# Nanobody variants against an HTH domain-containing protein

The target was an HTH domain-containing protein from Prevotellaceae.

Target sequence: MSESELSERQLNIISMIKGNPFVTGKEMSVTMSVTQRTIERDLSVLQKAGIIRHEGRVNAGVWVILEQGNTNS

Starting nanobody, numbered sequentially along the chain: EVQLVESGGGLVQPGGSLTLSCAASGFTFSIDAMAWYRQAPGKKRELVAGISSGGGTRYMDSVKGRFTISRDNAKNSVYLQMNSLRAEDTAVYYCAAFDYGSGLLGGLTIYWGQGTLVTVSS

Here is the predicted structure of the unmutated complex.
């Protein structure tokens, strides 16, 4: 498994997802006092790195933290 | 052995109400979140409502104002109060429990119930 070093903000996003997998980017931006665009960029980085995936509709989906293993996608 | 058992489904007229219940047993760790999903014939299973361990809730747009999710942590149970039911709400409703593994990057395990049928028809 490749664990990359993540920014403090990106680690905080993952922590918020574990506490509330239904959280939206808007809610994250309010909680962390950053713009929605900043959160959206971080979510994109995390998704492209294979760390998280969003399942479902934008307003009614769930964030999935993907298992970090050398055999899983 | 993890088990989720749904109850409360049935046949109801449009405009009616139902309360779905889901009792969870066999967990050795705290459940991070619980949710209700539904699946109508020929459609994808979709999230209806979710509730985190801290009590935060999420609803799909079409059920906001009509459905309320709640949980009773002492009983390891989650409930869905469904009001103002419409024909489009007809589906099998599934309870789900979300367990993220230990550590920040622990993967998600979802446990599913057997489903309970809700039919909204005159």
């Amino acid at each position: 498994m490749s664990e990359s070093e993540l920014s403090e903000r990106q680690l905080n996003i993952i922590s918020m997802i574990k506490g509330n997998p239904f959280v939206t980017g808007k809610e994250m931006s309010v909680t962390m006092s950053v713009t929605q665009r900043t959160i959206e960029r971080d979510l994109s980085v995390l998704q492209k790195a294979g760390i998280i995936r969003h399942e479902g509709r934008v307003n009614a989906g769930v964030w999935v933290i993907l298992e970090q293993g050398n055999t899983n996608s | 052995e993890v088990q989720l058992v749904e109850s409360g489904g049935g046949l109801v007229q449009p405009g009616g109400s139902l309360t779905l219940s889901c009792a969870a047993s066999g967990f050795t760790f705290s459940i991070d979140a619980m949710a209700w999903y539904r699946q109508a014939p020929g459609k994808k299973r979709e999230l209806v409502a979710g509730i985190s361990s801290g009590g935060g809730t999420r609803y799909m747009d079409s059920v906001k104002g009509r459905f309320t999710i709640s949980r009773d942590n002492a009983k390891n149970s989650v409930y869905l109060q469904m009001n103002s039911l419409r024909a489009e709400d007809t589906a099998v409703y599934y309870c789900a429990a979300f367990d993220y593994g230990s550590g920040l990057l622990g993967g998600l395990t979802i446990y599913w119930g057997q489903g309970t049928l809700v039919t909204v028809s005159s």

All structures and binding effects described here were computed, and none was measured.

## S52->I and G103->N

A variant combining S52->I in CDR2 with G103->N in CDR3 matched the starting design in silico. Isoleucine kept the serine's packing against target N20 and also reached F22, while asparagine preserved the glycine's backbone hydrogen bond to target K18. Elsewhere, binder L47 lost target G61 and binder L104 lost target L11, so gains and losses may have cancelled. Neither swap was kept.

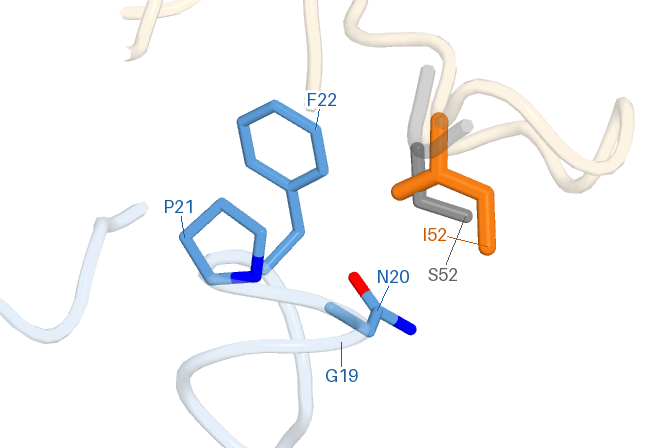
The S52->I swap with target G19, N20, P21 and F22, showing the old side chain in gray, the new one in orange and target residues in blue. These views use one predicted model apiece and draw its polar contacts as dashes; the text counts only contacts that most of the models share.

## G50->V

The CDR2 swap G50->V underperformed the starting design in silico and was dropped. The glycine had only grazed target F22, and the valine variant could not be placed reliably on the target. Glycine has no side chain, so a branched replacement may have needed more room than the aromatic ring left.

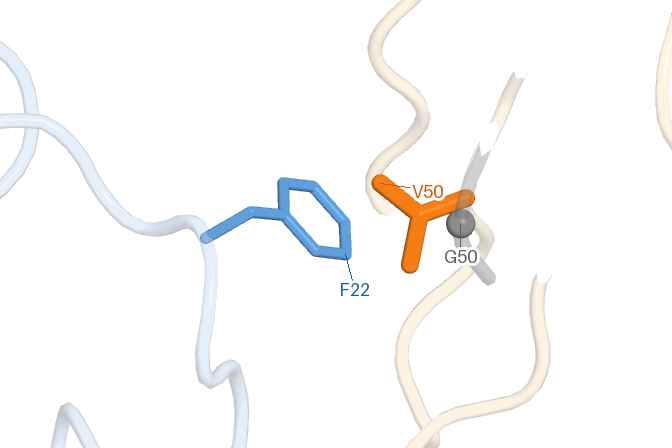
The G50->V swap beside target F22.

## G107->P

With G107->P in CDR3, the variant outperformed the starting design in silico. Glycine had brushed target I65, L66 and E67, whereas proline packed against E67. Proline also restricts the backbone, and may have held this glycine-rich loop in a shape suited to the target. This variant became the best design so far.

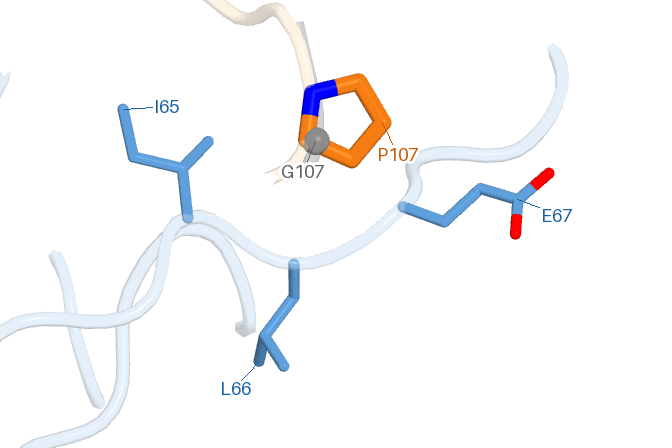
The G107->P swap with target I65, L66 and E67.

## A33->V and G50->V

Pairing A33->V in CDR1 with G50->V in CDR2 gave a variant that underperformed the best design so far by a wide margin in silico. Binder A33 had rested against target P21 and F22, with binder G50 also close to F22. No dependable binding arrangement emerged. Crowding around that ring was a plausible cause, although A33->V was never tested alone. Both swaps were discarded.

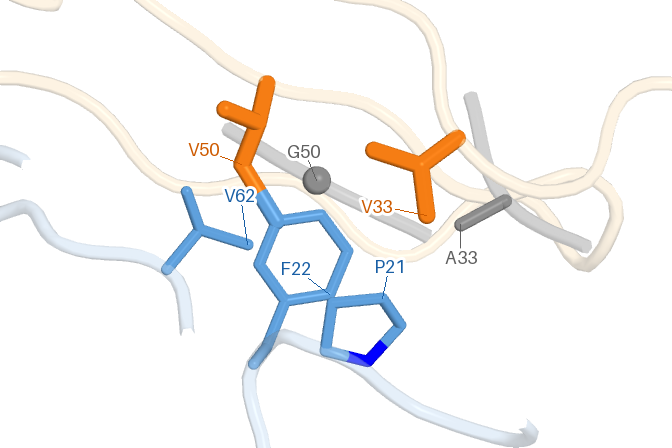
The A33->V and G50->V swaps with target P21, F22 and V62.

## Y100->K

The Y100->K variant, altered in CDR3, underperformed in silico and was set aside. Tyrosine had packed against target I17, K18, P21 and I65 and hydrogen-bonded to the backbone of W63. Lysine engaged only target K18, through packing and a backbone hydrogen bond.

Binder L104 and G106 gained backbone hydrogen bonds to target K18, and binder L108 exchanged target V64 for P21. These adjustments apparently could not replace a broad aromatic ring lying across a largely nonpolar surface.

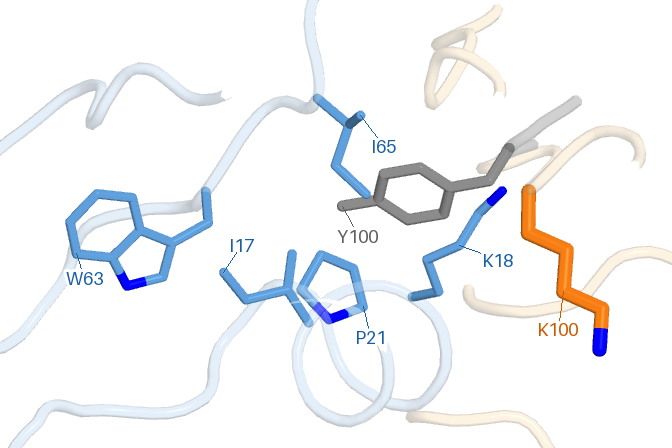
The Y100->K swap with target I17, K18, P21, W63 and I65.

## R58->Y

In CDR2, R58->Y underperformed the best design so far in silico. Arginine had both packed against target F22 and formed a salt bridge with E27. Tyrosine retained target F22 and added A60, but had no positive charge to offer the glutamate. The salt bridge therefore seemed worth more than the extra packing, and arginine stayed.

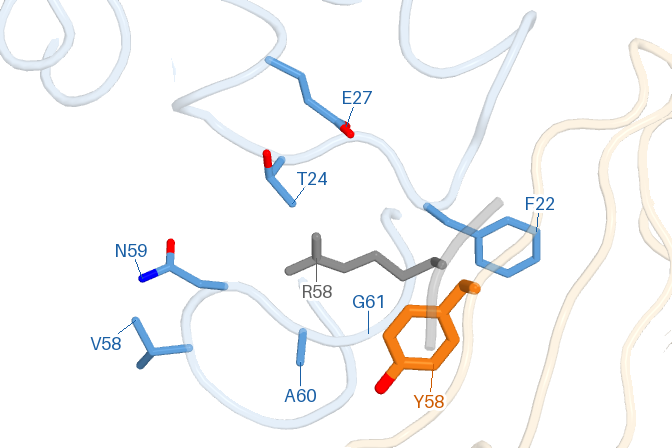
The R58->Y swap with target residues including F22, E27 and A60.

## G50->I and L105->H

The variant carrying G50->I in CDR2 and L105->H in CDR3 greatly underperformed in silico and was rejected. Binder G50 had lightly touched target F22, and binder L105 had packed against target E3 and I14. The variant's position on the target was uncertain. Isoleucine may have crowded target F22, and the more polar histidine may have suited I14 poorly, but these effects could not be separated.

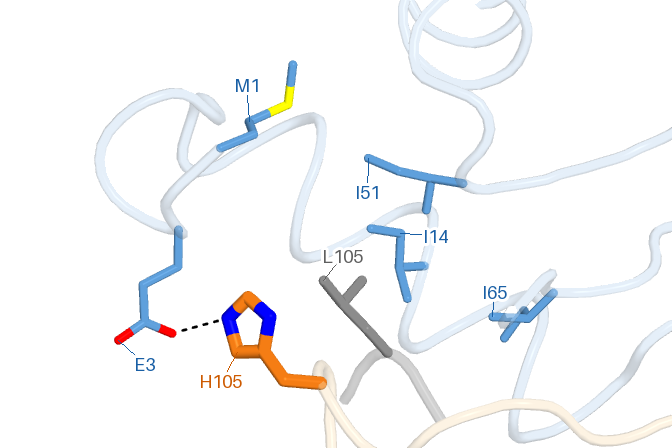
The L105->H swap with target M1, E3, I14, I51 and I65.

## P107->M

After the CDR3 swap P107->M, the design underperformed sharply in silico. Proline had lain against target E67, while the methionine variant gave no trustworthy complex to inspect. A flexible side chain offers bulk without constraining the backbone, which suggested that proline's value lay in shaping the loop. Proline was retained.

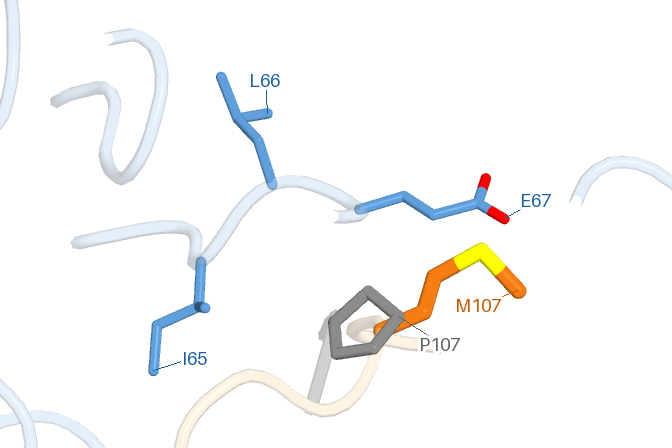
The P107->M swap with target I65, L66 and E67.

## R58->L and L105->Y

Together, R58->L in CDR2 and L105->Y in CDR3 heavily underperformed the best design so far in silico, and neither was carried forward. The new contacts could not be assigned reliably. Leucine could not reproduce the arginine's salt bridge with target E27, and tyrosine may have been too bulky where binder L105 had met target E3 and I14. Either swap could have been responsible.

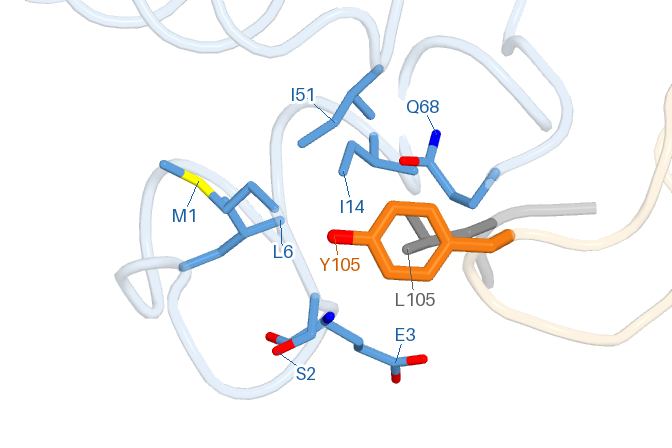
The L105->Y swap with target residues including E3, L6 and I14.

## L104->R and L108->R

The CDR3 swaps L104->R and L108->R jointly underperformed in silico and were dropped. Binder L104 had covered target L11, I14 and S15 on a helix. Binder L108 had packed against target V64 and shared a backbone hydrogen bond with I65 on a strand. The variant had no well-defined placement, but charged side chains were probably a poor match for these mostly hydrophobic patches.

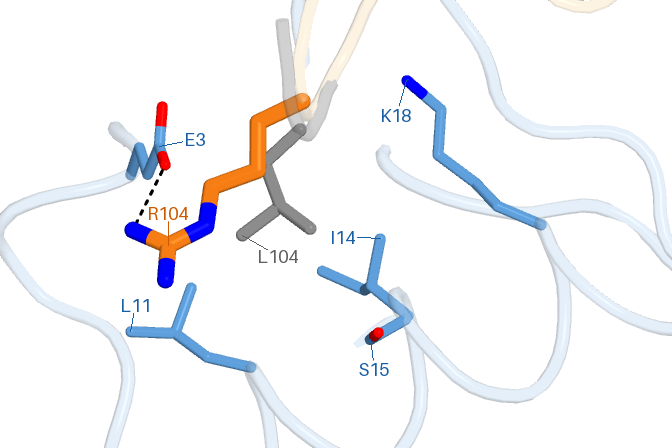
The L104->R swap with target E3, L11, I14, S15 and K18.

## L104->P and P107->G

A variant with L104->P and P107->G, both in CDR3, underperformed in silico. Proline at 104 packed against target E3 in place of the leucine's L11, I14 and S15. The restored glycine traded packing against target E67 for a backbone hydrogen bond to it, and binder F98 lost target P21. Reduced hydrophobic coverage and reversal of the earlier proline gain may both have contributed. Neither swap was kept.

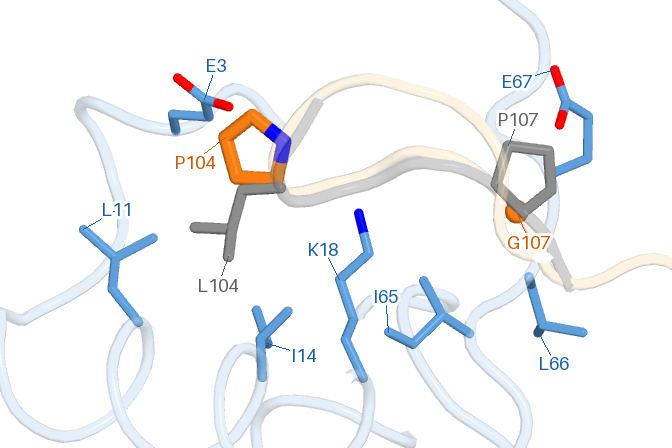
The L104->P and P107->G swaps with target residues including E3, L11, I14 and E67.

## G50->M

In silico, the CDR2 swap G50->M underperformed the best design so far. Glycine's faint contact with target F22 gave way to an unresolved binding arrangement. Unbranched methionine fared poorly just as branched valine had, pointing to a shortage of space as the likely problem. Glycine remained.

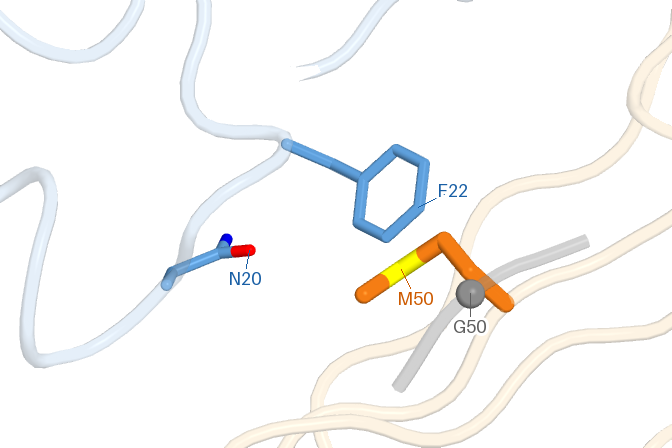
The G50->M swap with target N20 and F22.

## D32->A

The CDR1 variant D32->A performed on a par with the best design so far in silico and was not adopted. Aspartate had only skimmed target K18, and alanine made no persistent contact. Binder S53 gained hydrogen bonds to the backbone of target G19, while binder L47 lost target G61. The negative charge appeared to add little despite the nearby lysine.

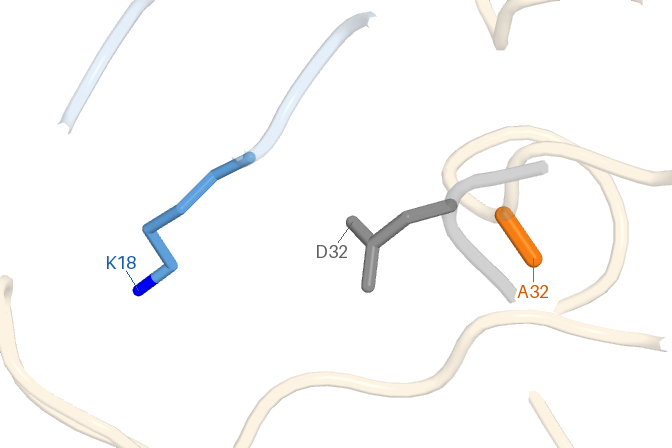
The D32->A swap beside target K18.

## A35->M

Introducing A35->M in CDR1 made the design underperform severely in silico, and the swap was discarded. Alanine's methyl group had packed directly against target F22, but no convincing complex was obtained with methionine. The longer side chain probably intruded on the space that the ring occupied.

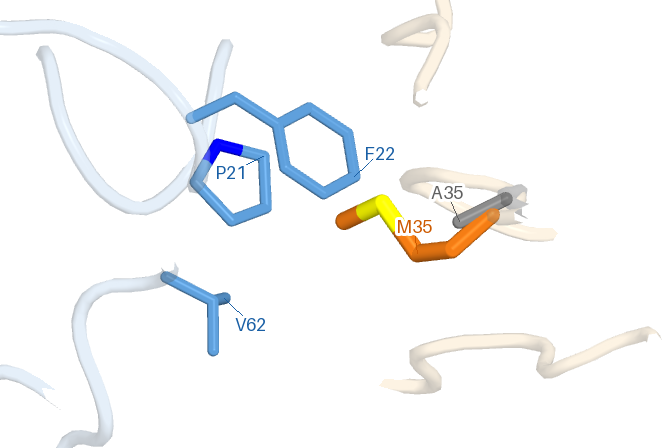
The A35->M variant laid onto the earlier design's pose, with target P21, F22 and V62.

## R58->A and L105->K

The combination of R58->A in CDR2 and L105->K in CDR3 underperformed by a large margin in silico and was not kept. Alanine lacked the reach and charge with which arginine had engaged target F22 and E27. Lysine introduced a charge where leucine had contacted target E3 and the hydrophobic I14. Both were plausible liabilities, though the variant's placement was too uncertain to distinguish them.

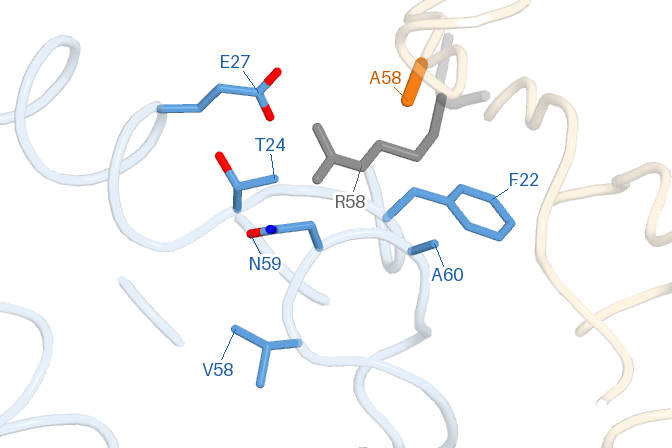
The R58->A swap with target residues including F22, T24 and E27.

## L108->G

The CDR3 swap L108->G underperformed in silico. Leucine's packing against target V64 and its backbone hydrogen bond with I65 disappeared, leaving glycine in only marginal contact with I65. Binder I110 took over target V64 and binder Y100 gained a backbone hydrogen bond to target K18, but binder F98 lost target P21. Leucine, which was retained, may have helped align the loop's backbone with the target strand.

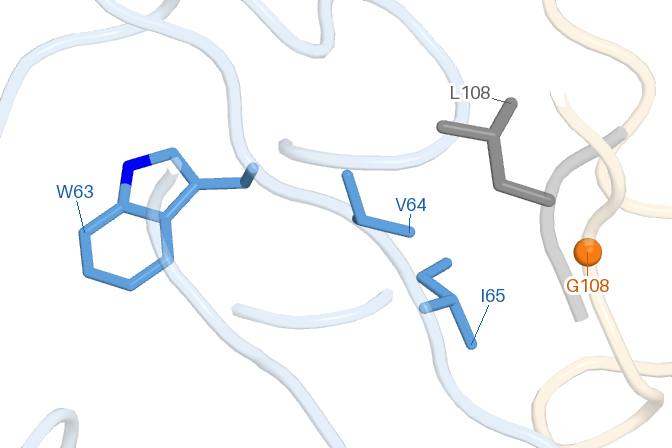
The L108->G swap with target W63, V64 and I65.

## F98->L

With F98->L in CDR3, the variant outperformed the best design so far by a wide margin in silico. Leucine packed against target P21, F22 and V62, just as phenylalanine had, while binder S52 lost target N20. These contacts did not explain the gain, although a smaller aliphatic side chain may have fitted the hydrophobic patch more comfortably. The swap was carried forward alongside G107->P.

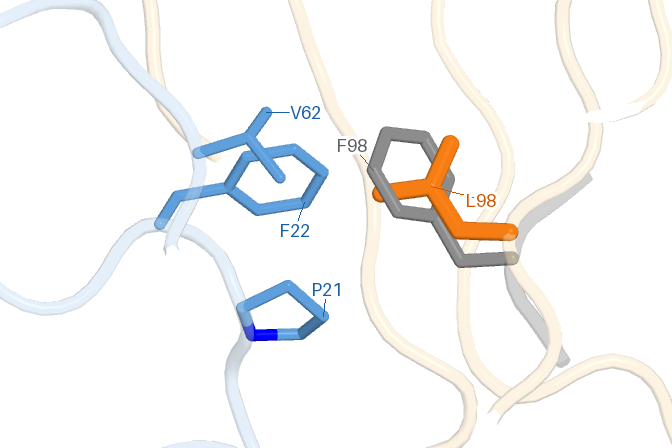
The F98->L swap with target P21, F22 and V62.

## I51->Y and G56->S

The CDR2 pair I51->Y and G56->S outperformed the best design so far in silico. Tyrosine, like isoleucine, only grazed target F22, and serine lightly touched target N20 where glycine had made no lasting contact. Binder S52 regained target N20, and binder L104 lost target S15. A subtle repositioning of CDR2 was possible, but the contacts gave no clear explanation and neither swap could be credited alone. Both were kept.

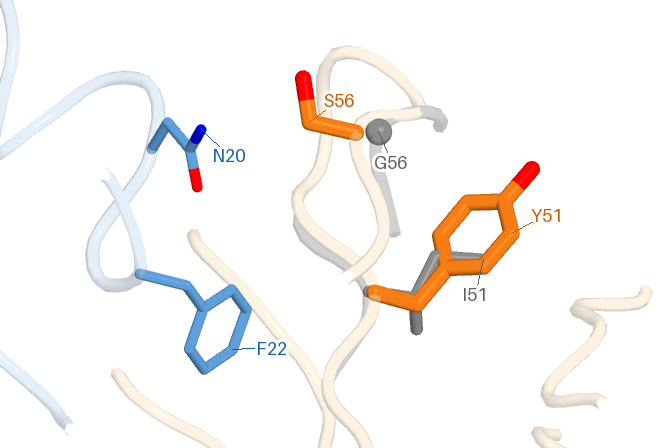
The I51->Y and G56->S swaps with target N20 and F22.

## F29->S

The CDR1 swap F29->S left performance in silico essentially level with the best design so far. Neither phenylalanine nor serine made sustained contact with the target, consistent with a position outside the interface. The swap was not adopted.

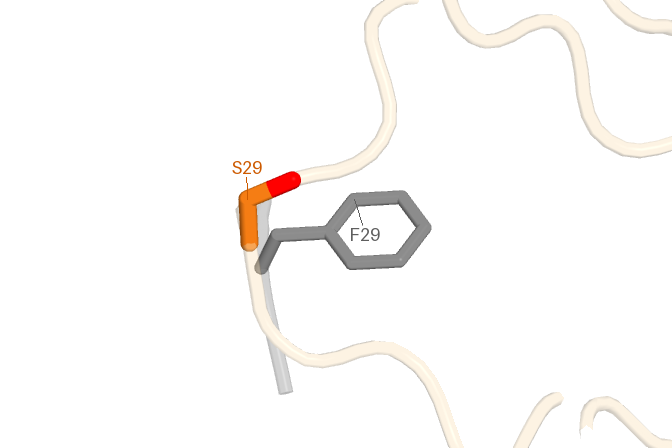
The F29->S swap, with no target residue close enough to be drawn.

## Final design: I51->Y, G56->S, F98->L and G107->P

The best design overall carried I51->Y, G56->S, F98->L and G107->P. It far outperformed the starting nanobody in silico, and its interface was predicted with confidence.

Final sequence: EVQLVESGGGLVQPGGSLTLSCAASGFTFSIDAMAWYRQAPGKKRELVAGYSSGGSTRYMDSVKGRFTISRDNAKNSVYLQMNSLRAEDTAVYYCAALDYGSGLLGPLTIYWGQGTLVTVSS

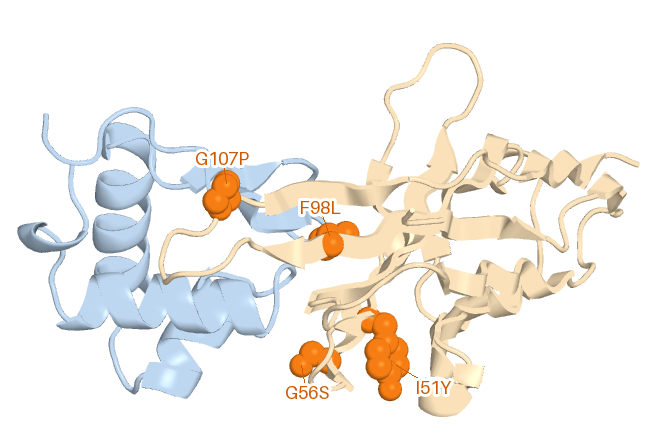
The whole final complex, with the target in pale blue, the binder in pale orange and side chains that differ from the start as orange spheres.

The predictions favored a close-fitting hydrophobic cradle for target P21 and F22, formed by binder A33, A35, L47 and L98. Small residues were preferred at binder positions 35 and 50, and possibly 33, while leucine was much better than phenylalanine at 98. Around this cradle, binder R58 paired with target E27, and every variant lacking that arginine underperformed. Binder E46 formed a salt bridge with target R57 but was never varied. Binder Y51 and S56 were favored as a pair.

In the rest of CDR3, the predictions favored tyrosine at 100 to span target I17, K18, P21 and I65 and to hydrogen-bond with the W63 backbone. They also favored a rigid proline at 107 beside target E67 and leucine at 108 along the target strand at V64 and I65. Binder leucines 104 and 105 appeared to suit the helical surface around target I14, though they were only replaced alongside other swaps. For predicted binding, the changes to avoid were adding bulk at binder positions 35 and 50, removing the positive charge at 58, loosening CDR3 with glycine, and putting charged residues in place of its hydrophobic anchors.